# Side-chain chemistry at a nanobody–PadR interface

The target was the transcription regulator PadR N-terminal domain-containing protein from Halobacteriales.

Target sequence: MLFDDEAFQFRESLVKQNLDEILLLLVAHRSADTHGKGLMTDLVTVFDTHLSPGTVYPRLHDLESDGYLDVQELVRTKEYQVAHTDALVERITAAMEQHLALGLFFRAALDDLD

Starting nanobody, numbered sequentially along the chain: EVQLVESGGGLVQPGGSLRLSCAASGFPILFLSLSWVRQAPGKGLEWIGTIFAVGITYYNPSLKSLVTISRDNSKNTLYLQMNSLRAEDTATYYCAASPAFIVSSDVGLLRYWGQGTTVTVSS

Modelled complex:
Amino acid sequence: MLFDDEAFQFRESLVKQNLDEILLLLVAHRSADTHGKGLMTDLVTVFDTHLSPGTVYPRLHDLESDGYLDVQELVRTKEYQVAHTDALVERITAAMEQHLALGLFFRAALDDLD
Amino acid sequence: EVQLVESGGGLVQPGGSLRLSCAASGFPILFLSLSWVRQAPGKGLEWIGTIFAVGITYYNPSLKSLVTISRDNSKNTLYLQMNSLRAEDTATYYCAASPAFIVSSDVGLLRYWGQGTTVTVSS
Repeated sequence: MLFDDEAFQFRESLVKQNLDEILLLLVAHRSADTHGKGLMTDLVTVFDTHLSPGTVYPRLHDLESDGYLDVQELVRTKEYQVAHTDALVERITAAMEQHLALGLFFRAALDDLD
Repeated sequence: EVQLVESGGGLVQPGGSLRLSCAASGFPILFLSLSWVRQAPGKGLEWIGTIFAVGITYYNPSLKSLVTISRDNSKNTLYLQMNSLRAEDTATYYCAASPAFIVSSDVGLLRYWGQGTTVTVSS
């Protein structure tokens, strides 16, 4: 059965490769106070992945620059929120389709190798 | 920070049914794997089952016919339905959360724990 191995966890490299989409989803589902340190904590909570500020903050800046996030500047931090829900859904859908297609390709290959 | 609080425990007669709840706060359970674990008096921890974010559920094979795990993401709540209860089901029942897609019959991998709710099956 899928994911019933006690040793499964996401690889850090996979989380990094999809960090933009993951950050967008974490921002979209956070109730309040969505700042960079909180998002890094969320990555540990969801993926058991410990990424540095030097990895995470550049992605947040690029997402803002590309129009996916709005930023509210506070005294000692920046808070993020999703700028356009339709653009978020489109981006997440595209990422989902890429991963499902690759997974199905691997599944078909495994069936043939049997 | 994820906080978990179990409820619904109490005294129930043999053959009875009980539904336990686990209210989560501080983080959406949508993104987490959620487990039920129990500990009978004087015994070790026993994994009951785990439900993923997508609703796929894995059960301890010895308990599969007696239990059903479900979740309600809109209430941020996990449930354990237990049927045909026996005296040996007397235990403290815990909910626990872990990173996404962790299925753990090894309870040592479970990250966040509730305080537990006690179920006593006795006539």

Every structure and binding outcome described here came from computational prediction, not measurement.

## The binder's loops across the site

The first mutant combined F31M in CDR1 with P99D and D106K in CDR3. Set against its parent, the starting design, it was predicted to be a far weaker binder. Binder Phe31 had rested against the target's helical Leu26, His29 and Val46, binder Pro99 against target Phe47 and Asp48, and binder Asp106 near the like-charged target Glu6. The mutant could not be placed reliably. Putting an acid beside target Asp48 may have hurt, but no change was isolated.

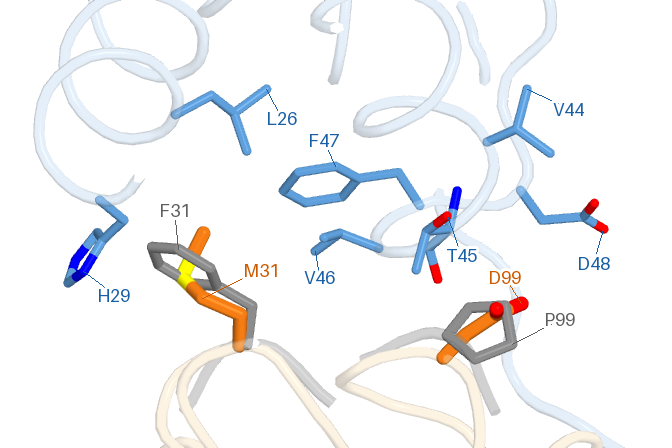
F31M and P99D, with old side chains gray, new ones orange and target residues, including His29, Val46 and Asp48, blue. The close-ups each come from a single predicted structure, whose polar contacts are dashed; only those that persist from model to model count as bonds in the text.

With Y58A in CDR2 and Y112N in CDR3, affinity was expected to decrease. Binder Tyr58 had lain against target Met1 and hydrogen-bonded to the backbone of target Leu2, while binder Tyr112 had grazed target Thr45. Neither replacement kept a steady contact, and binder Val103 lost target Phe3. The shorter side chains probably lacked the reach of tyrosine.

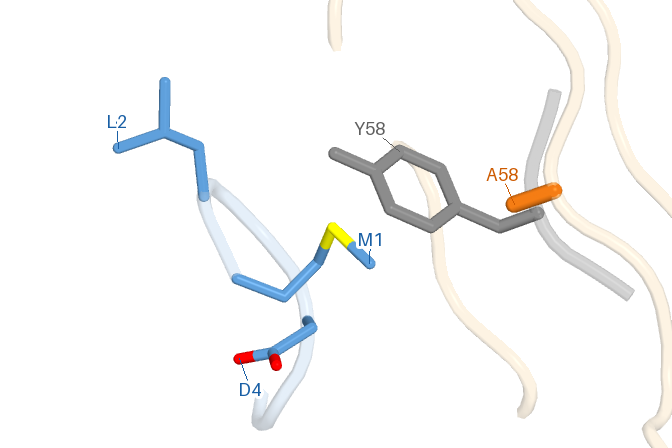
Y58A beside target Met1, Leu2 and Asp4.

L32N in CDR1, with I102V and L109Y in CDR3, gave a likely much poorer binder than the parent. Binder Leu32 had contacted target Thr45, binder Ile102 had met target Gln9, and binder Leu109 had brushed target Glu6. No dependable arrangement emerged for the mutant, so the loss of nonpolar surface at positions 32 and 102 remained only a possible cause.

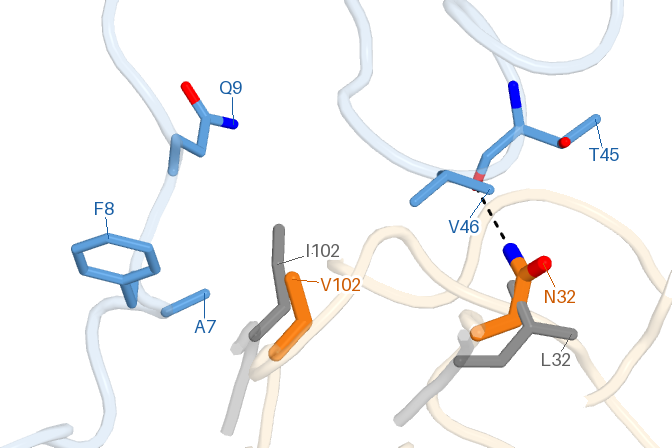
L32N and I102V with target Phe8, Gln9, Thr45 and Val46.

## The target's N-terminal loop

The L109A mutant was set against the parent, and its modelled binding was indistinguishable. Trimming this CDR3 leucine to alanine removed only a glancing contact with target Glu6. A hydrocarbon offers little to a carboxylate, so there was presumably little to lose. The starting design remained the parent.

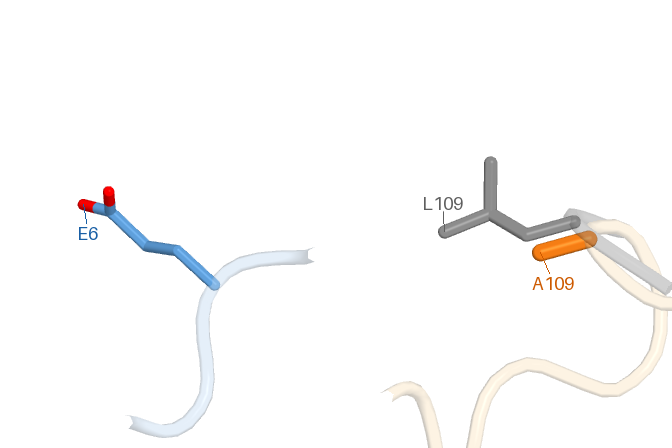
L109A near target Glu6.

The mutant carrying F52N in CDR2 with F101G and V103T in CDR3 was predicted to be an equivalent binder, and was not kept. All the original side chains had leaned on target Phe3, and binder Phe101 also on target Phe8 and Phe10. In the binder, Asn52 now made no steady contact, Gly101 only skimmed target Phe8 and Phe10, Thr103 grazed target Glu6, and Tyr58 lost target Met1. The contacts did not explain why so much lost packing was tolerated.

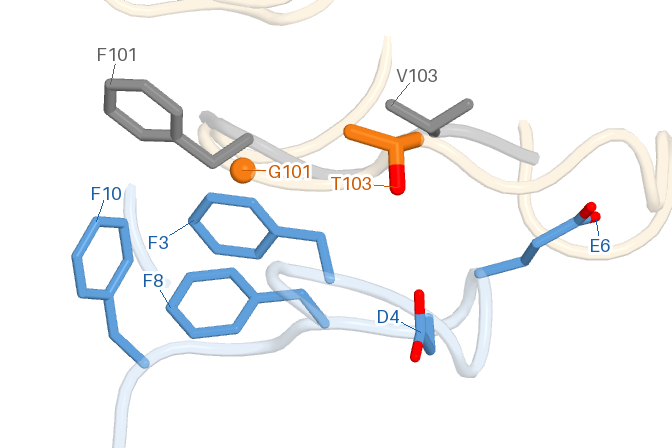
F101G and V103T among target Phe3, Glu6, Phe8 and Phe10.

## CDR1 and the target's helices

With F31Y alone, affinity was expected to fall. The binder's new tyrosine hydrogen-bonded to target His29 and stayed against it and Val46, but no longer reached target Leu26. Binder Leu30 also lost target His29, and binder Pro99 lost target Phe47. Accommodating the hydroxyl apparently cost more in nonpolar fit than the hydrogen bond returned.

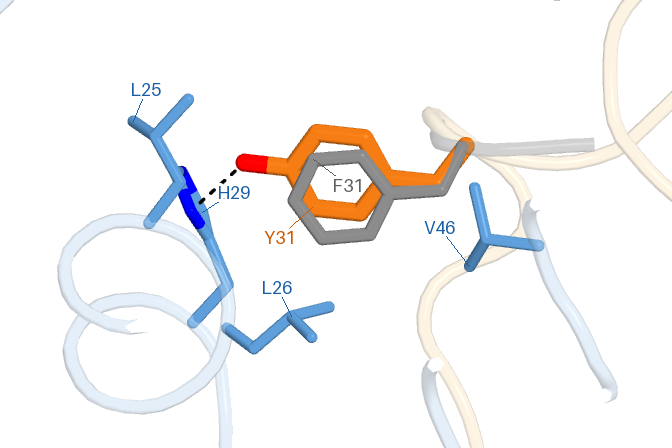
F31Y with target Leu25, Leu26, His29 and Val46.

F31R together with Y112D made a likely far poorer binder than the parent. The mutant had no trustworthy placement, so its new contacts were unknown. A charged side chain would plausibly be ill suited to target Leu26 and Val46, where the binder's ring had sat, though the acid introduced near target Thr45 could also have contributed.

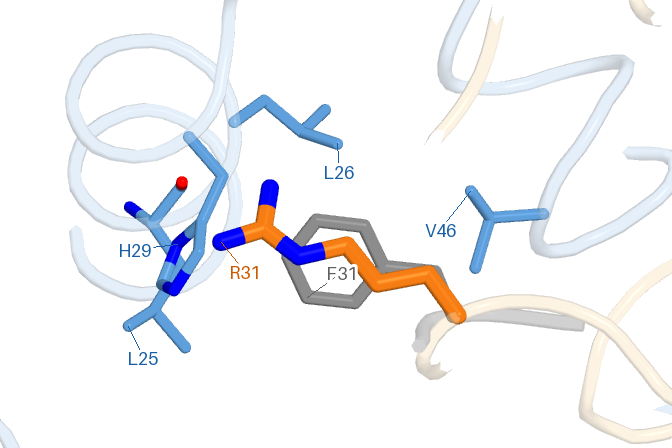
F31R, laid onto the earlier design's pose, with target Leu25, Leu26, His29 and Val46.

When the F27R mutant was compared with the parent, its computed binding was greatly inferior. Binder Phe27, in CDR1, had covered Asp42, Thr45 and Val46 on one face of a target helix. Arginine might in principle pair with that aspartate, but the complex could no longer be modelled with confidence. This suggested that nonpolar cover mattered more here than complementary charge.

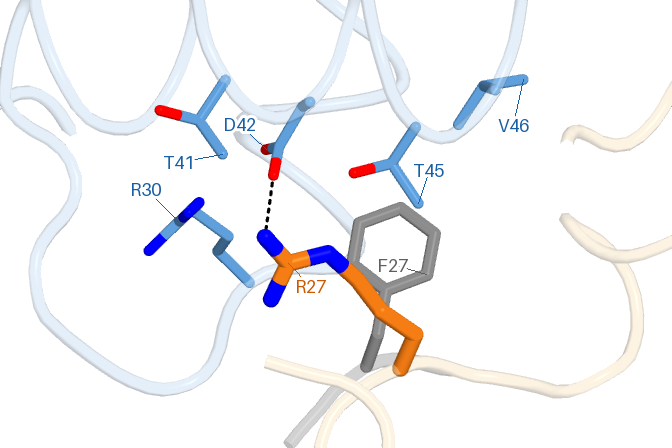
F27R with target Arg30, Asp42, Thr45 and Val46.

## CDR3, CDR1 and the surfaces they faced

The S105R mutant, changed in CDR3, was predicted to be a stronger binder than the parent. Binder Ser105 had only brushed target Glu6, whereas arginine lay along target Asp4, formed a salt bridge with it and hydrogen-bonded to its backbone. A long, positive side chain seemed well matched to this acidic stretch of loop. This mutant became the parent.

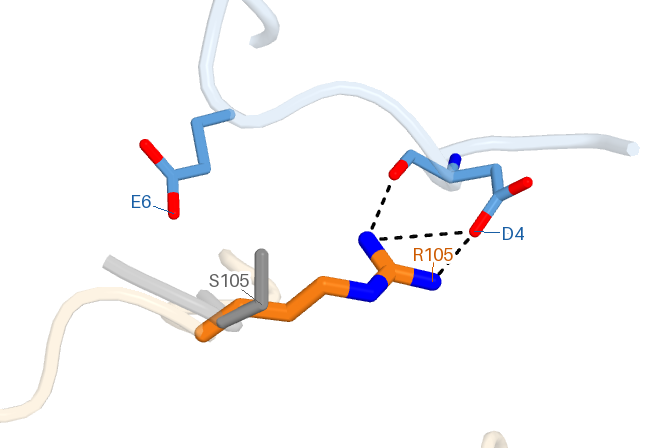
S105R beside target Asp4 and Glu6.

With F27N and F101Q, affinity was expected to drop sharply. Binder Asn27 left target Asp42, Thr45 and Val46 for target Arg30, and binder Pro28 took over the vacated surface. Binder Gln101 kept target Phe8 and Phe10 but lost Phe3. Since glycine at 101 had been tolerated in another combination, the rearranged CDR1 was the likelier cause, although this was not tested separately.

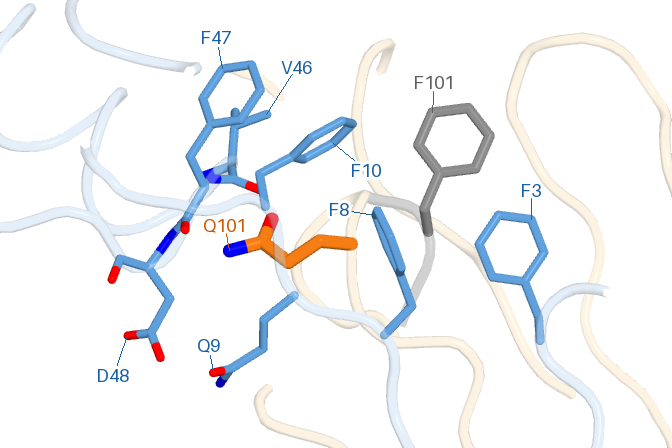
F101Q with target Phe3, Phe8, Phe10 and Phe47.

F31Q with F101V yielded a likely much poorer binder. In the parent, binder Phe31 had nestled among target Leu25, Leu26, His29 and Val46, and binder Phe101 among target Phe3, Phe8 and Phe10. Without these rings, no reliable complex was found. Reduced hydrophobic contact on both patches was a reasonable inference.

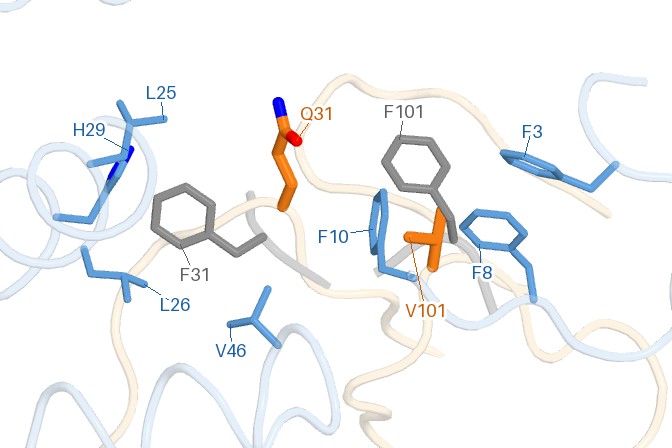
F101V and F31Q with target Phe3, Phe8, Phe10, Leu26 and His29.

The F27L mutant was set against the parent, and its predicted binding was inferior. Binder Leu27 held target Thr45 but gave up Asp42 and Val46. Nearby, binder Leu30, Phe31 and Leu32 lost target His29, Leu25 and Thr45, respectively. New contacts from binder Pro28 to target His29 and binder Arg105 to target Glu6, and a hydrogen bond from binder Tyr112 to target Thr45, evidently did not compensate. In this background, the smaller side chain seemed to seat CDR1 less well.

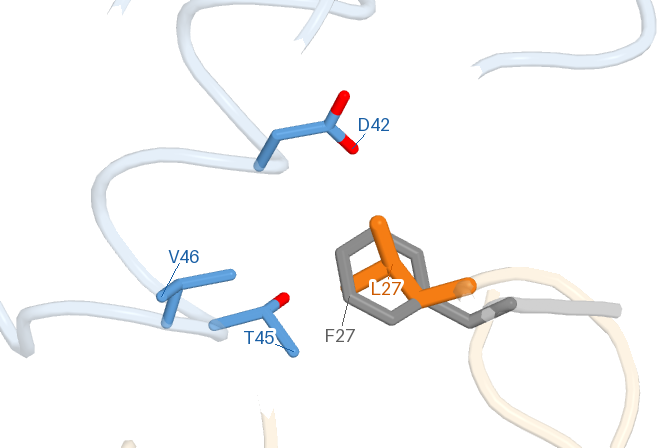
F27L against target Asp42, Thr45 and Val46.

The mutant with F31M and P99F was computed to be a far weaker binder than the parent. It altered both the binder ring facing target Leu25, Leu26, His29 and Val46 and the proline facing target Phe47 and Asp48, and its position on the target was uncertain. Proline restricts the backbone, so replacing it may have reshaped CDR3. However, both mutants that had replaced it so far also carried F31M.

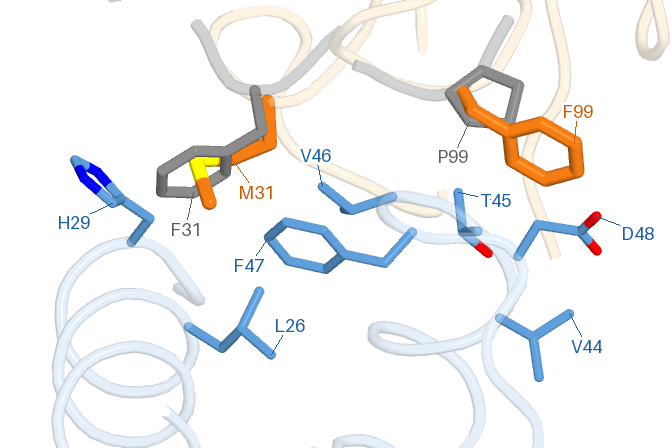
P99F and F31M with target Leu26, His29, Phe47 and Asp48.

With P99M, S104N and R105H, all in CDR3, affinity was expected to decrease greatly. Binder Met99 retained target Phe47 and Asp48 and added Val46, while binder Asn104 just reached target Ala7, where serine had made no steady contact. Binder His105 lost all of arginine's interactions with target Asp4, and binder Leu32 lost target Thr45. Histidine, shorter and mostly uncharged, probably accounted for part of the decline.

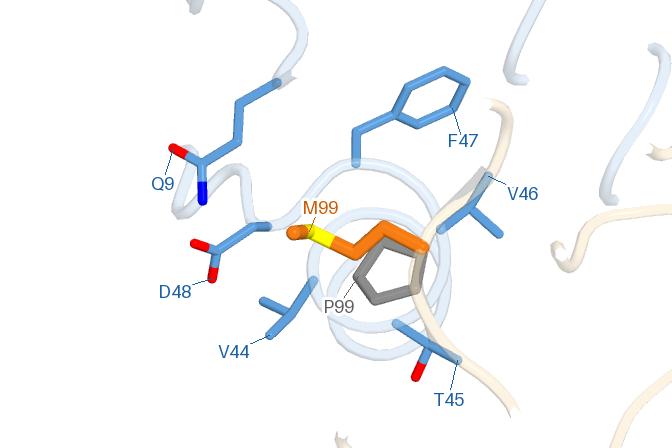
P99M beside target Val46, Phe47 and Asp48.

R105I alone gave a likely poorer binder than the parent. Binder Ile105 made only slight contact with target Asp5, and its side chain could supply neither the salt bridge nor the hydrogen bond to target Asp4. Taken with serine and histidine, this suggested that the position rewarded reach combined with positive charge. Arginine stayed.

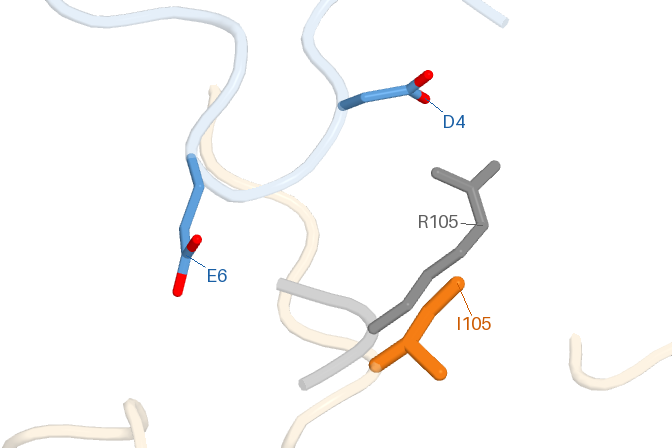
R105I near target Asp4 and Glu6.

The mutant combining A53P in CDR2 with I102R in CDR3 was compared with the parent, and its modelled binding was superior. Binder Ile102 had simply rested on target Gln9, but arginine formed a salt bridge with target Asp48 and a hydrogen bond to the backbone of target Phe8. Binder Leu32 gained target Val46 and binder Tyr112 hydrogen-bonded to target Thr45, although binder Arg105 lay less closely along target Asp4.

Binder position 53 made no steady contact before or after. The new arginine was thus the more obvious explanation, but an effect of proline on loop shape could not be excluded. Both changes passed into the new parent.

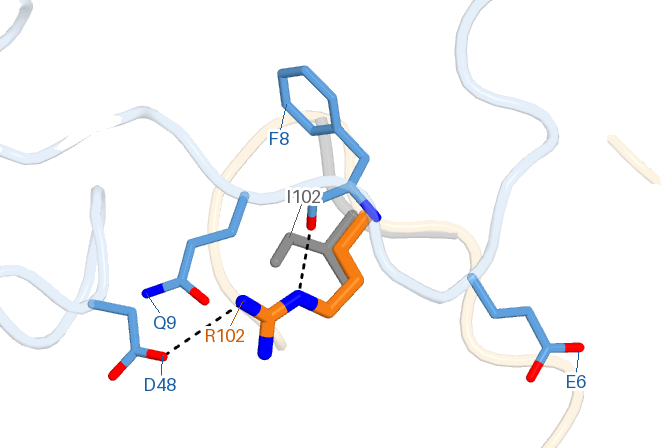
I102R with target Glu6, Phe8, Gln9 and Asp48.

## Binder position 27 and the surrounding loops

The mutant pairing F27L with S98A in CDR3 was predicted to bind about as well as this parent, and was not carried forward. This time binder Leu27 kept phenylalanine's contacts with target Asp42, Thr45 and Val46, while binder Ala98 grazed target Thr45 as serine had. Binder Pro28 replaced Leu30 against target His29, binder Pro99 gained target Phe47, and binder Phe31 lost target Leu25. The fit of leucine appeared to depend on the rest of the binder.

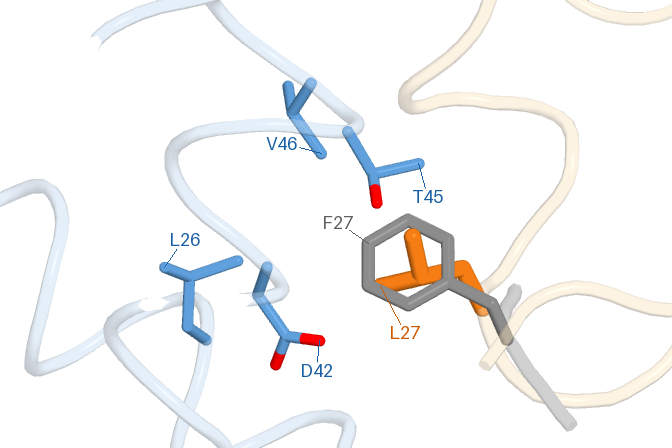
F27L with target Leu26, Asp42, Thr45 and Val46.

With F27L, F52N and L109S, affinity was expected to increase. Binder Leu27 again covered target Asp42, Thr45 and Val46, and binder Pro28 took over from Leu30 at target His29. Binder Asn52 kept only a trace of phenylalanine's contact with target Phe3, and binder Ser109 lost the faint one with target Glu6. Meanwhile, binder Tyr58 settled against target Asp4 and binder Arg102 gained a hydrogen bond to target Gln9. Smaller side chains may have let the loops seat better, but no single change could be credited. All were kept.

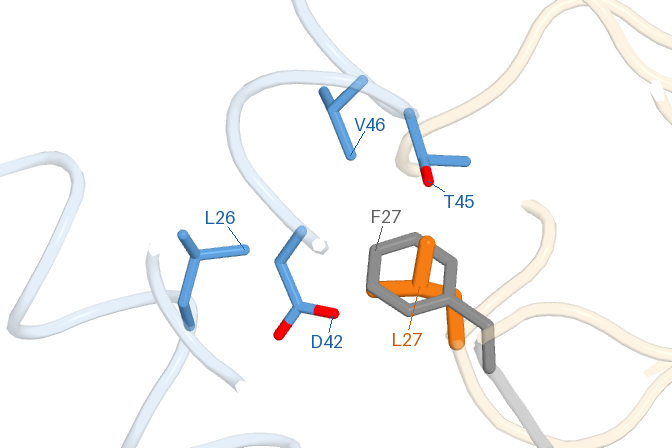
F27L beside target Leu26, Asp42, Thr45 and Val46.

## The interface as a whole

That mutant was the best design overall, carrying F27L, F52N, A53P, I102R, S105R and L109S. It was predicted to bind far better than the starting nanobody, with a confidently modelled interface.

Final sequence: EVQLVESGGGLVQPGGSLRLSCAASGLPILFLSLSWVRQAPGKGLEWIGTINPVGITYYNPSLKSLVTISRDNSKNTLYLQMNSLRAEDTATYYCAASPAFRVSRDVGSLRYWGQGTTVTVSS

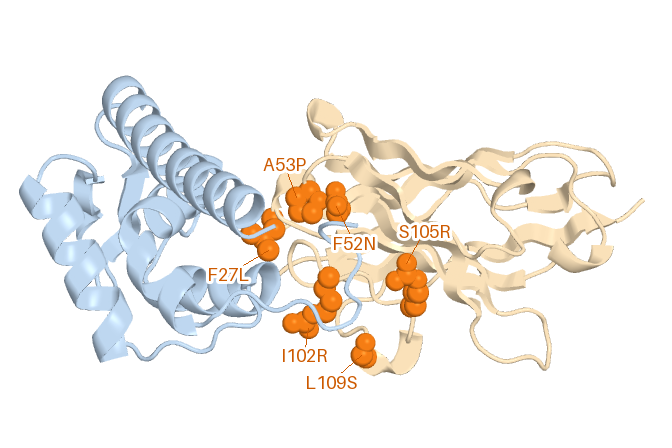
The whole final complex, with the target pale blue, the binder pale orange and the side chains that differ from the start as orange spheres.

Against the target's helices, the predictions favored a nonpolar CDR1. Binder position 31 was best as phenylalanine, among target Leu25, Leu26, His29 and Val46, with binder Leu32 on target Thr45 and Val46. Binder position 27 took phenylalanine or, in a suitable background, leucine.

In CDR3, they favored arginines that reached target acids: Arg105 at Asp4 and, on less direct evidence, Arg102 at Asp48. The best design also retained binder Pro99 against target Phe47 and Asp48, a backbone hydrogen bond from binder Ala100 to target Val46, and hydrogen bonds from binder Tyr58 and Tyr112. Binder Phe101 sat among the target's aromatic rings, though one combination tolerated its loss, and binder positions 52 and 109 did not need large side chains.

The changes to avoid, by these predictions, were polar or charged groups at binder positions 27 and 31, even a hydroxyl offering a hydrogen bond, and removal of binder Arg105. Replacing binder Leu32, Tyr58, Pro99 or Tyr112 also looked risky, although each was altered only alongside other changes.